Minibinder substitutions against Novosphingobium phytoene synthase

A tryptophan beside a cluster of leucines marks this site on Novosphingobium phytoene synthase, a carotenoid biosynthesis enzyme. The binder is an 88-residue minibinder. All structures and binding effects here come from computation rather than measurement.

Target sequence: MIQIRLAWWRDRLLEDSAAWPSSKPVLQCLRAWNGQHKSLVGLVDGWEAAVIGEDGGADLRAARVEAFVALARLLGVSRLDAVREVALQTVDPERRALARHRMPRSMRPLAVLRTFAQRDAAQDKKNRALLDMMRIVRAGMLGW

Starting binder: SILLAFFAHLAFLIAVLAQHNPELADKVLEIDDDDDEEDPEDEAIKAAKKYLKSSGGSFFGAIVIGTLGYKGLKAAAKAEKEEEKKKK

Each candidate is built on and compared with the template, the best design so far, and its substitutions are carried forward only if it becomes the template. Residues belong to the binder unless marked as the target's.

Status of L17E + E83H: predicted affinity diminished versus the template. L17, in helix 1, nestles among target A32, W33, L71, L74 and L75. Glutamate hydrogen-bonds to that tryptophan but keeps only L74 of the leucines, probably a poor trade in so oily a pocket. Position 83 has no steady contact either way.

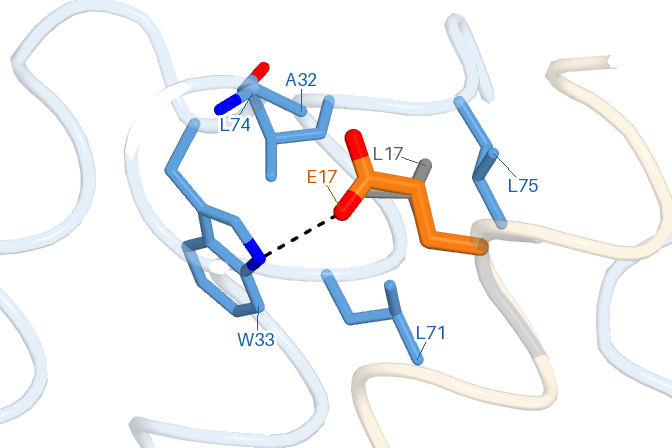
L17E among target A32, W33, L71, L74 and L75, with the old side chain gray, the new one orange and target residues blue. Here and below, any dashes link polar atoms that lie close in one sampled model; the text goes by what most predictions agree on, which may be fewer bonds.

Under I14V + I45A, predicted affinity holds steady. Valine still reaches target C29 and W33 from helix 1, while alanine in helix 3 keeps target P25 and loses V26. Both positions seem to tolerate trimming.

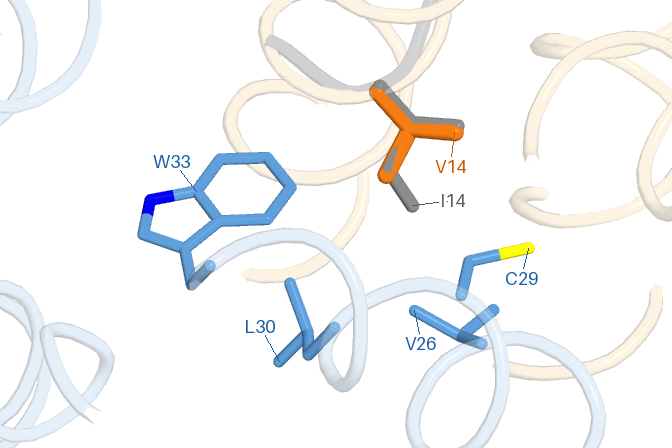
I14V with target V26, C29, L30 and W33.

With G69I + Y70W, predicted binding weakens sharply. Y70, in helix 4, lies against target L113, F116 and A117 and hydrogen-bonds to D120. Tryptophan keeps the bond but loses target L113, which I69 now touches. Added bulk may unseat the helix, though either substitution could be responsible.

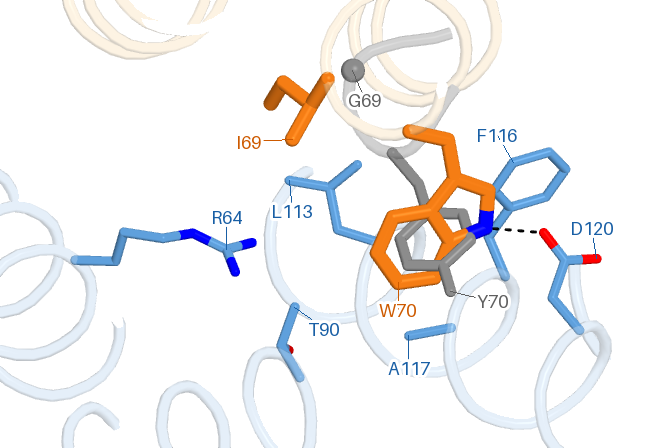
G69I + Y70W near target L113, F116, A117 and D120, with the old binder laid onto the new pose.

With F7M + I45V, the binder's modelled hold on the target is unchanged. Methionine in helix 1 keeps target W9 and gives up V26, and V45 only grazes target P25 and V26. The lost packing appears dispensable.

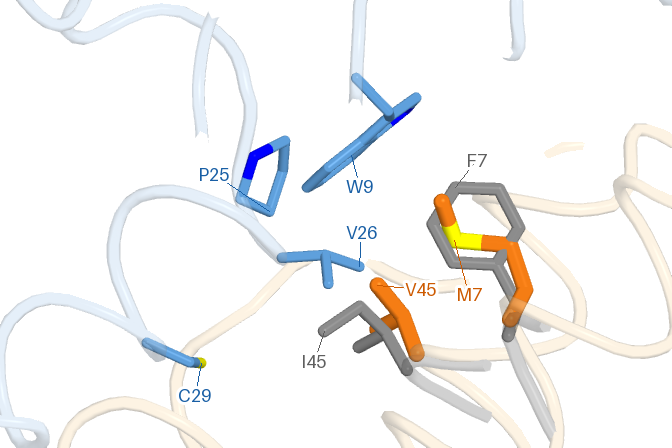
F7M + I45V with target W9, P25, V26 and C29.

Note re F7I + L24F: the pair weakens predicted affinity. I7 has no steady contact, and F24 in helix 2 meets target C29 and A32 as leucine does. L17 loses target A32 and L71, and I14 loses target W33, so the larger ring may be disturbing its neighbours.

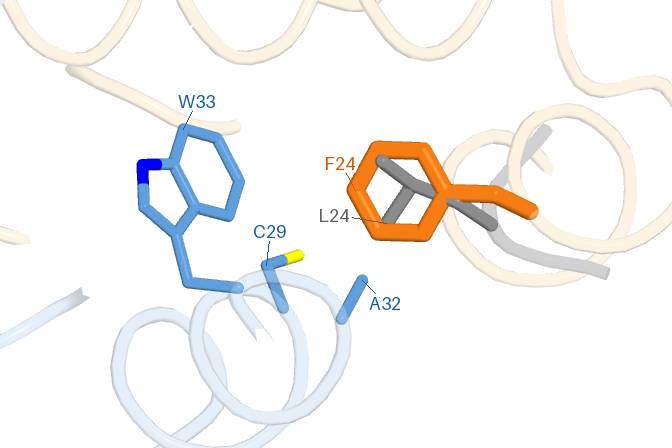
L24F with target C29, A32 and W33.

Status of A62I + Y70I: predicted affinity greatly diminished. At position 70, isoleucine keeps only target F116 and cannot hydrogen-bond to D120, a plausible cost. I62, also in helix 4, keeps target P109 but trades R108 and G140 for V112, and may contribute.

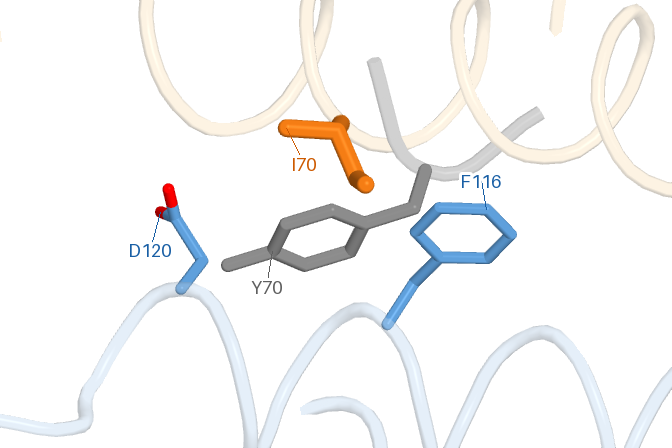
Y70I with target F116 and D120, with the old binder laid onto the new pose.

Under A5Y + G69W, predicted affinity goes down. Y5 adds a hydrogen bond to target R64. W69 reaches target F68, P109 and L113, the very residues that F12 now loses. The tryptophan seems to displace existing packing, although that alone may not explain the decline.

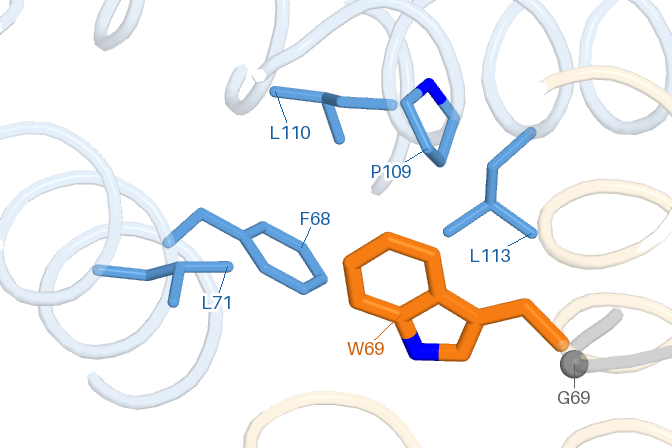
G69W with target F68, L71, P109, L110 and L113.

With F7N + A62E, predicted binding improves, and this candidate becomes the template. E62 keeps alanine's contacts with target R108 and P109, loses G140 and forms a salt bridge to R105. N7 leaves the interface, while L10 picks up target W9 and D39 pairs with target K24. An acid plausibly suits this arginine-rich edge, but neither substitution is tested alone, and the R105 bridge does not persist in the next template.

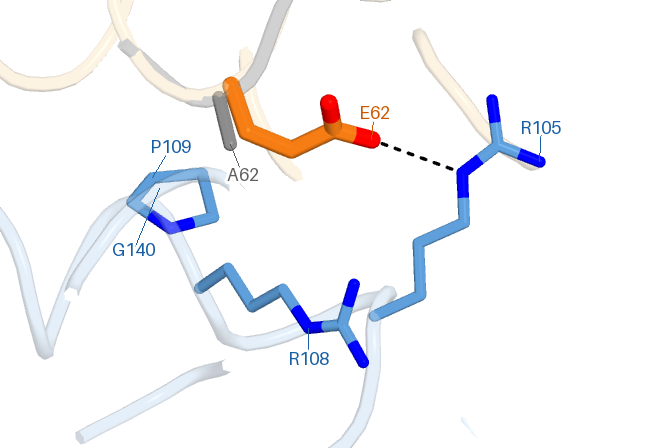
A62E with target R105, R108, P109 and G140.

With F12N + I14L, the modelled hold stays about the same. Leucine preserves the contact with target W33. Asparagine in helix 1 gives up the ring's packing against target F68 and P109 and only brushes L113. The contacts do not explain why this costs so little.

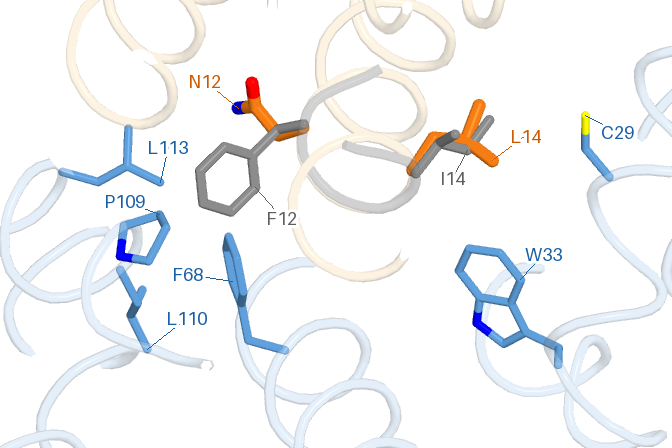
F12N + I14L with target C29, W33, F68, P109, L110 and L113.

Note re I2V + F60N: the pair improves predicted affinity and becomes the template. In the loop before helix 4, asparagine swaps phenylalanine's contact with target M141 for a hydrogen bond to the target G140 backbone. Near the N-terminus, V2 leaves target L6, W47 and V51 for target I2. The backbone bond may anchor the loop, but the credit belongs to the pair.

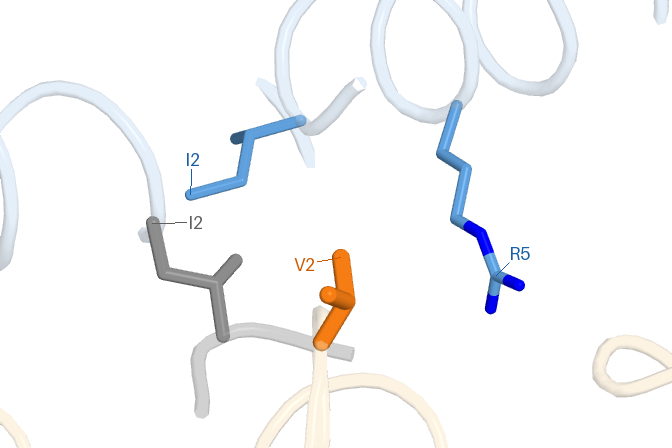
I2V with target I2 and R5, with the old binder laid onto the new pose.

Status of H9D + Y70R: predicted affinity far below the template's. D9, in helix 1, replaces packing against target L43 and R64 with a salt bridge to R64 and a hydrogen bond to W47. R70 pairs with target D120 and keeps F116, but loses L113 and A117. Charge pairing apparently fails to make up for the lost packing.

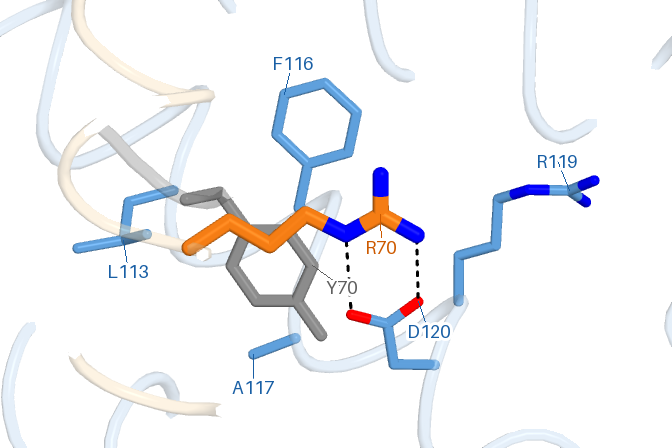
Y70R with target L113, F116, A117, R119 and D120.

Under G66A + Y70K, predicted affinity goes down steeply. A66 presses against target V112, L113 and F116, which glycine only skims. K70 bridges to target D120 but loses L113 and A117 and sits near the like charge of R119. Every replacement of Y70 loses target L113 and fares much worse, which suggests the tyrosine's fit matters, though each comes with a second substitution.

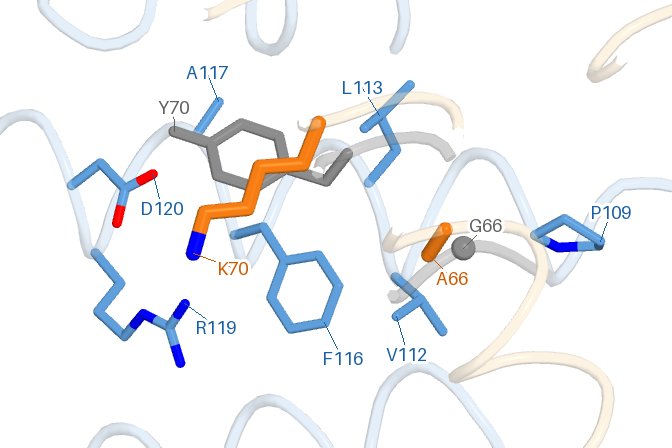
G66A + Y70K with target P109, V112, L113, F116, A117, R119 and D120.

With L73V + E80F, predicted binding weakens. Further along helix 4, valine no longer reaches target L113. F80 touches target W47 and V51 but forfeits glutamate's hydrogen bond to W47. Either loss could account for the result.

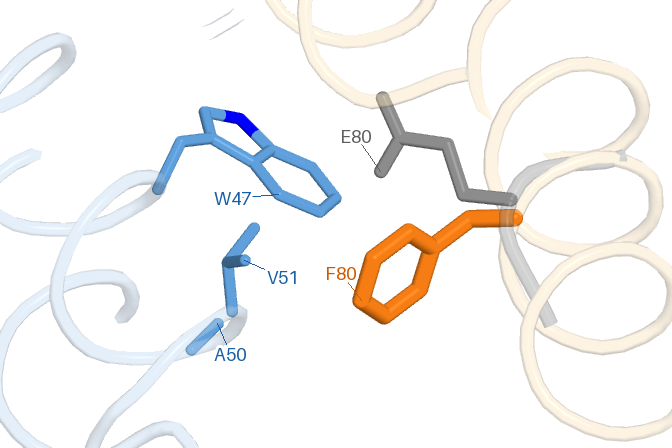
E80F with target W47, A50 and V51.

With T67I + E84K, the modelled hold is essentially unchanged. Isoleucine rests on target F116 just as threonine does. Position 84 hardly reaches target A50 and V51 with either charge, which is probably why the reversal is tolerated.

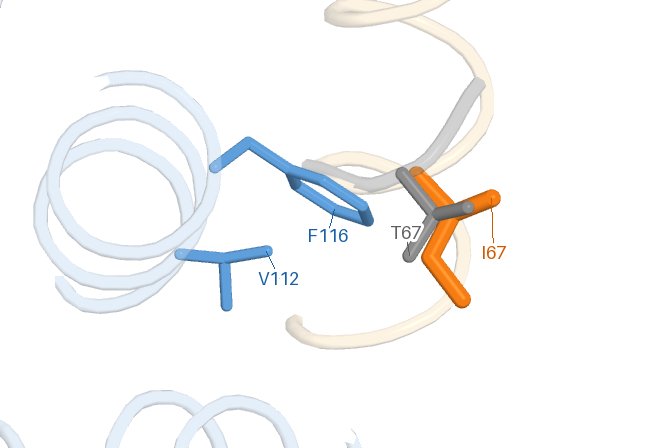
T67I with target V112 and F116.

Note re I14E + L17K: the pair greatly weakens predicted affinity. No reliable binding pose emerges, so the new contacts are unknown. In the template both residues touch target W33, and L17 also meets the leucine cluster. Burying charges there is likely costly, consistent with L17E.

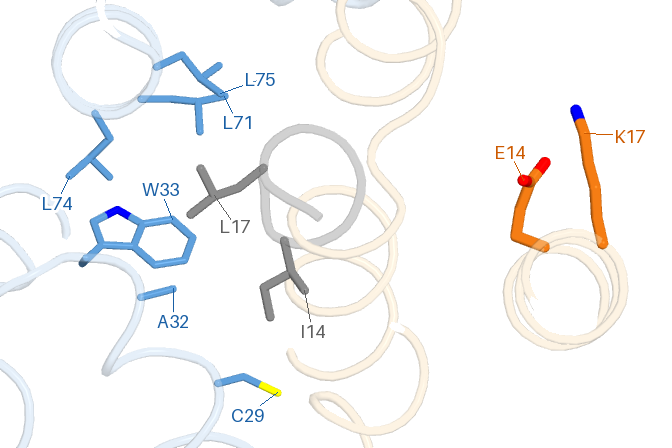
I14E + L17K near target W33, L71, L74 and L75, with the variant laid onto the template's pose.

Status of F6R + E62L: predicted affinity greatly diminished, again without a trustworthy pose. In the template, F6 sits among target W9, L43 and V44, an unpromising place for arginine. Leucine at 62 also removes the acid beside target R108, and the two effects cannot be separated.

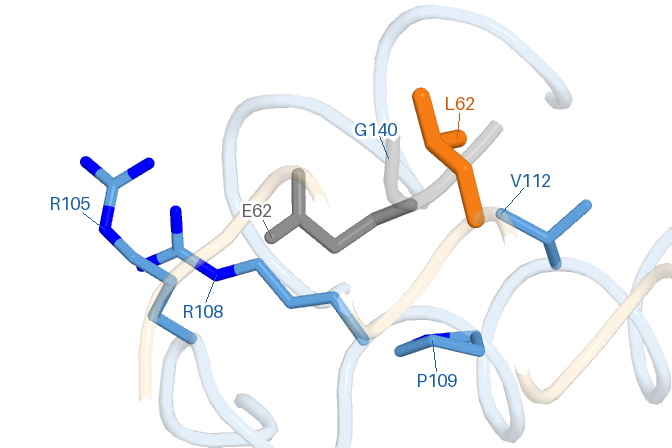
E62L near target R105, R108 and P109, with the variant laid onto the template's pose.

Under V16W + H20E, predicted affinity goes down. In helix 1, tryptophan keeps valine's contacts with target L71 and P109, adds F68, M107 and L110, and hydrogen-bonds to the S106 backbone. E20 meets target L75 and S106 as histidine does. Meanwhile F12 loses target P109 and L13 loses target L71, so crowding, or the new charge, may outweigh the added contacts.

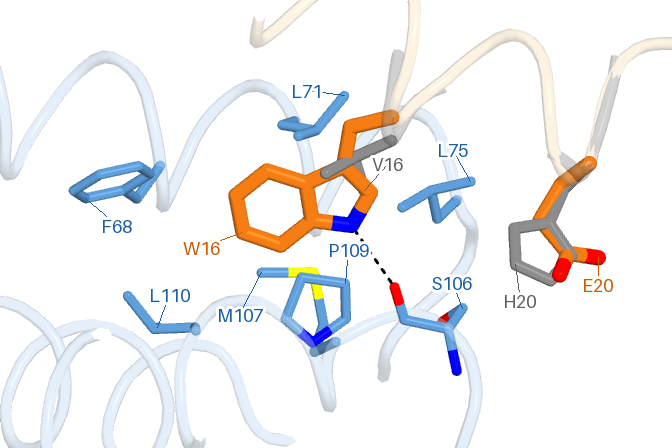
V16W + H20E with target F68, L71, L75, S106, M107, P109 and L110.

The best design overall carries I2V + F7N + F60N + A62E. It is predicted to bind better than the start, with a confidently modelled interface.

Final binder: SVLLAFNAHLAFLIAVLAQHNPELADKVLEIDDDDDEEDPEDEAIKAAKKYLKSSGGSFNGEIVIGTLGYKGLKAAAKAEKEEEKKKK

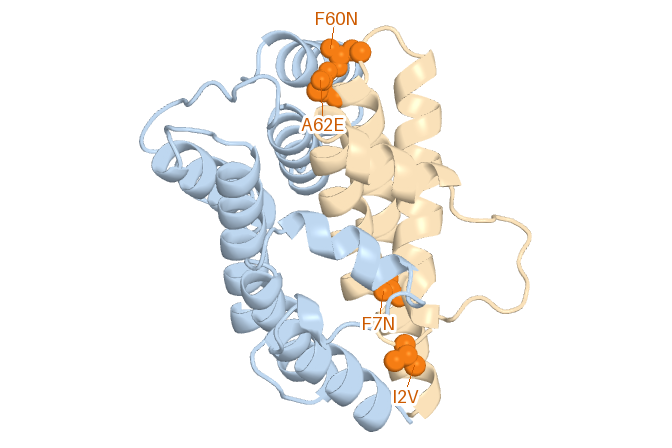
The whole final complex, with the target pale blue, the binder pale orange and side chains that differ from the start as orange spheres.

The predictions favor a hydrophobic face on helix 1: F6 against target W9, L43 and V44, and aliphatic residues at 13, 14, 16 and 17 around target W33 and L71. On helix 4 they favor tyrosine at 70, covering target L113, F116 and A117 while bonding to D120, with L73 and E80 retained. Polar side chains suit the margins, with asparagine at 60 by the target G140 backbone and glutamate at 62 by target R108. Positions 7, 12, 45, 67 and 84 appear more forgiving. Because every substitution is tested in a pair, these preferences are inferences, but the predictions argue against charges at 6, 14 and 17, extra bulk at 16, 24 and 69, and trading Y70 for a salt bridge.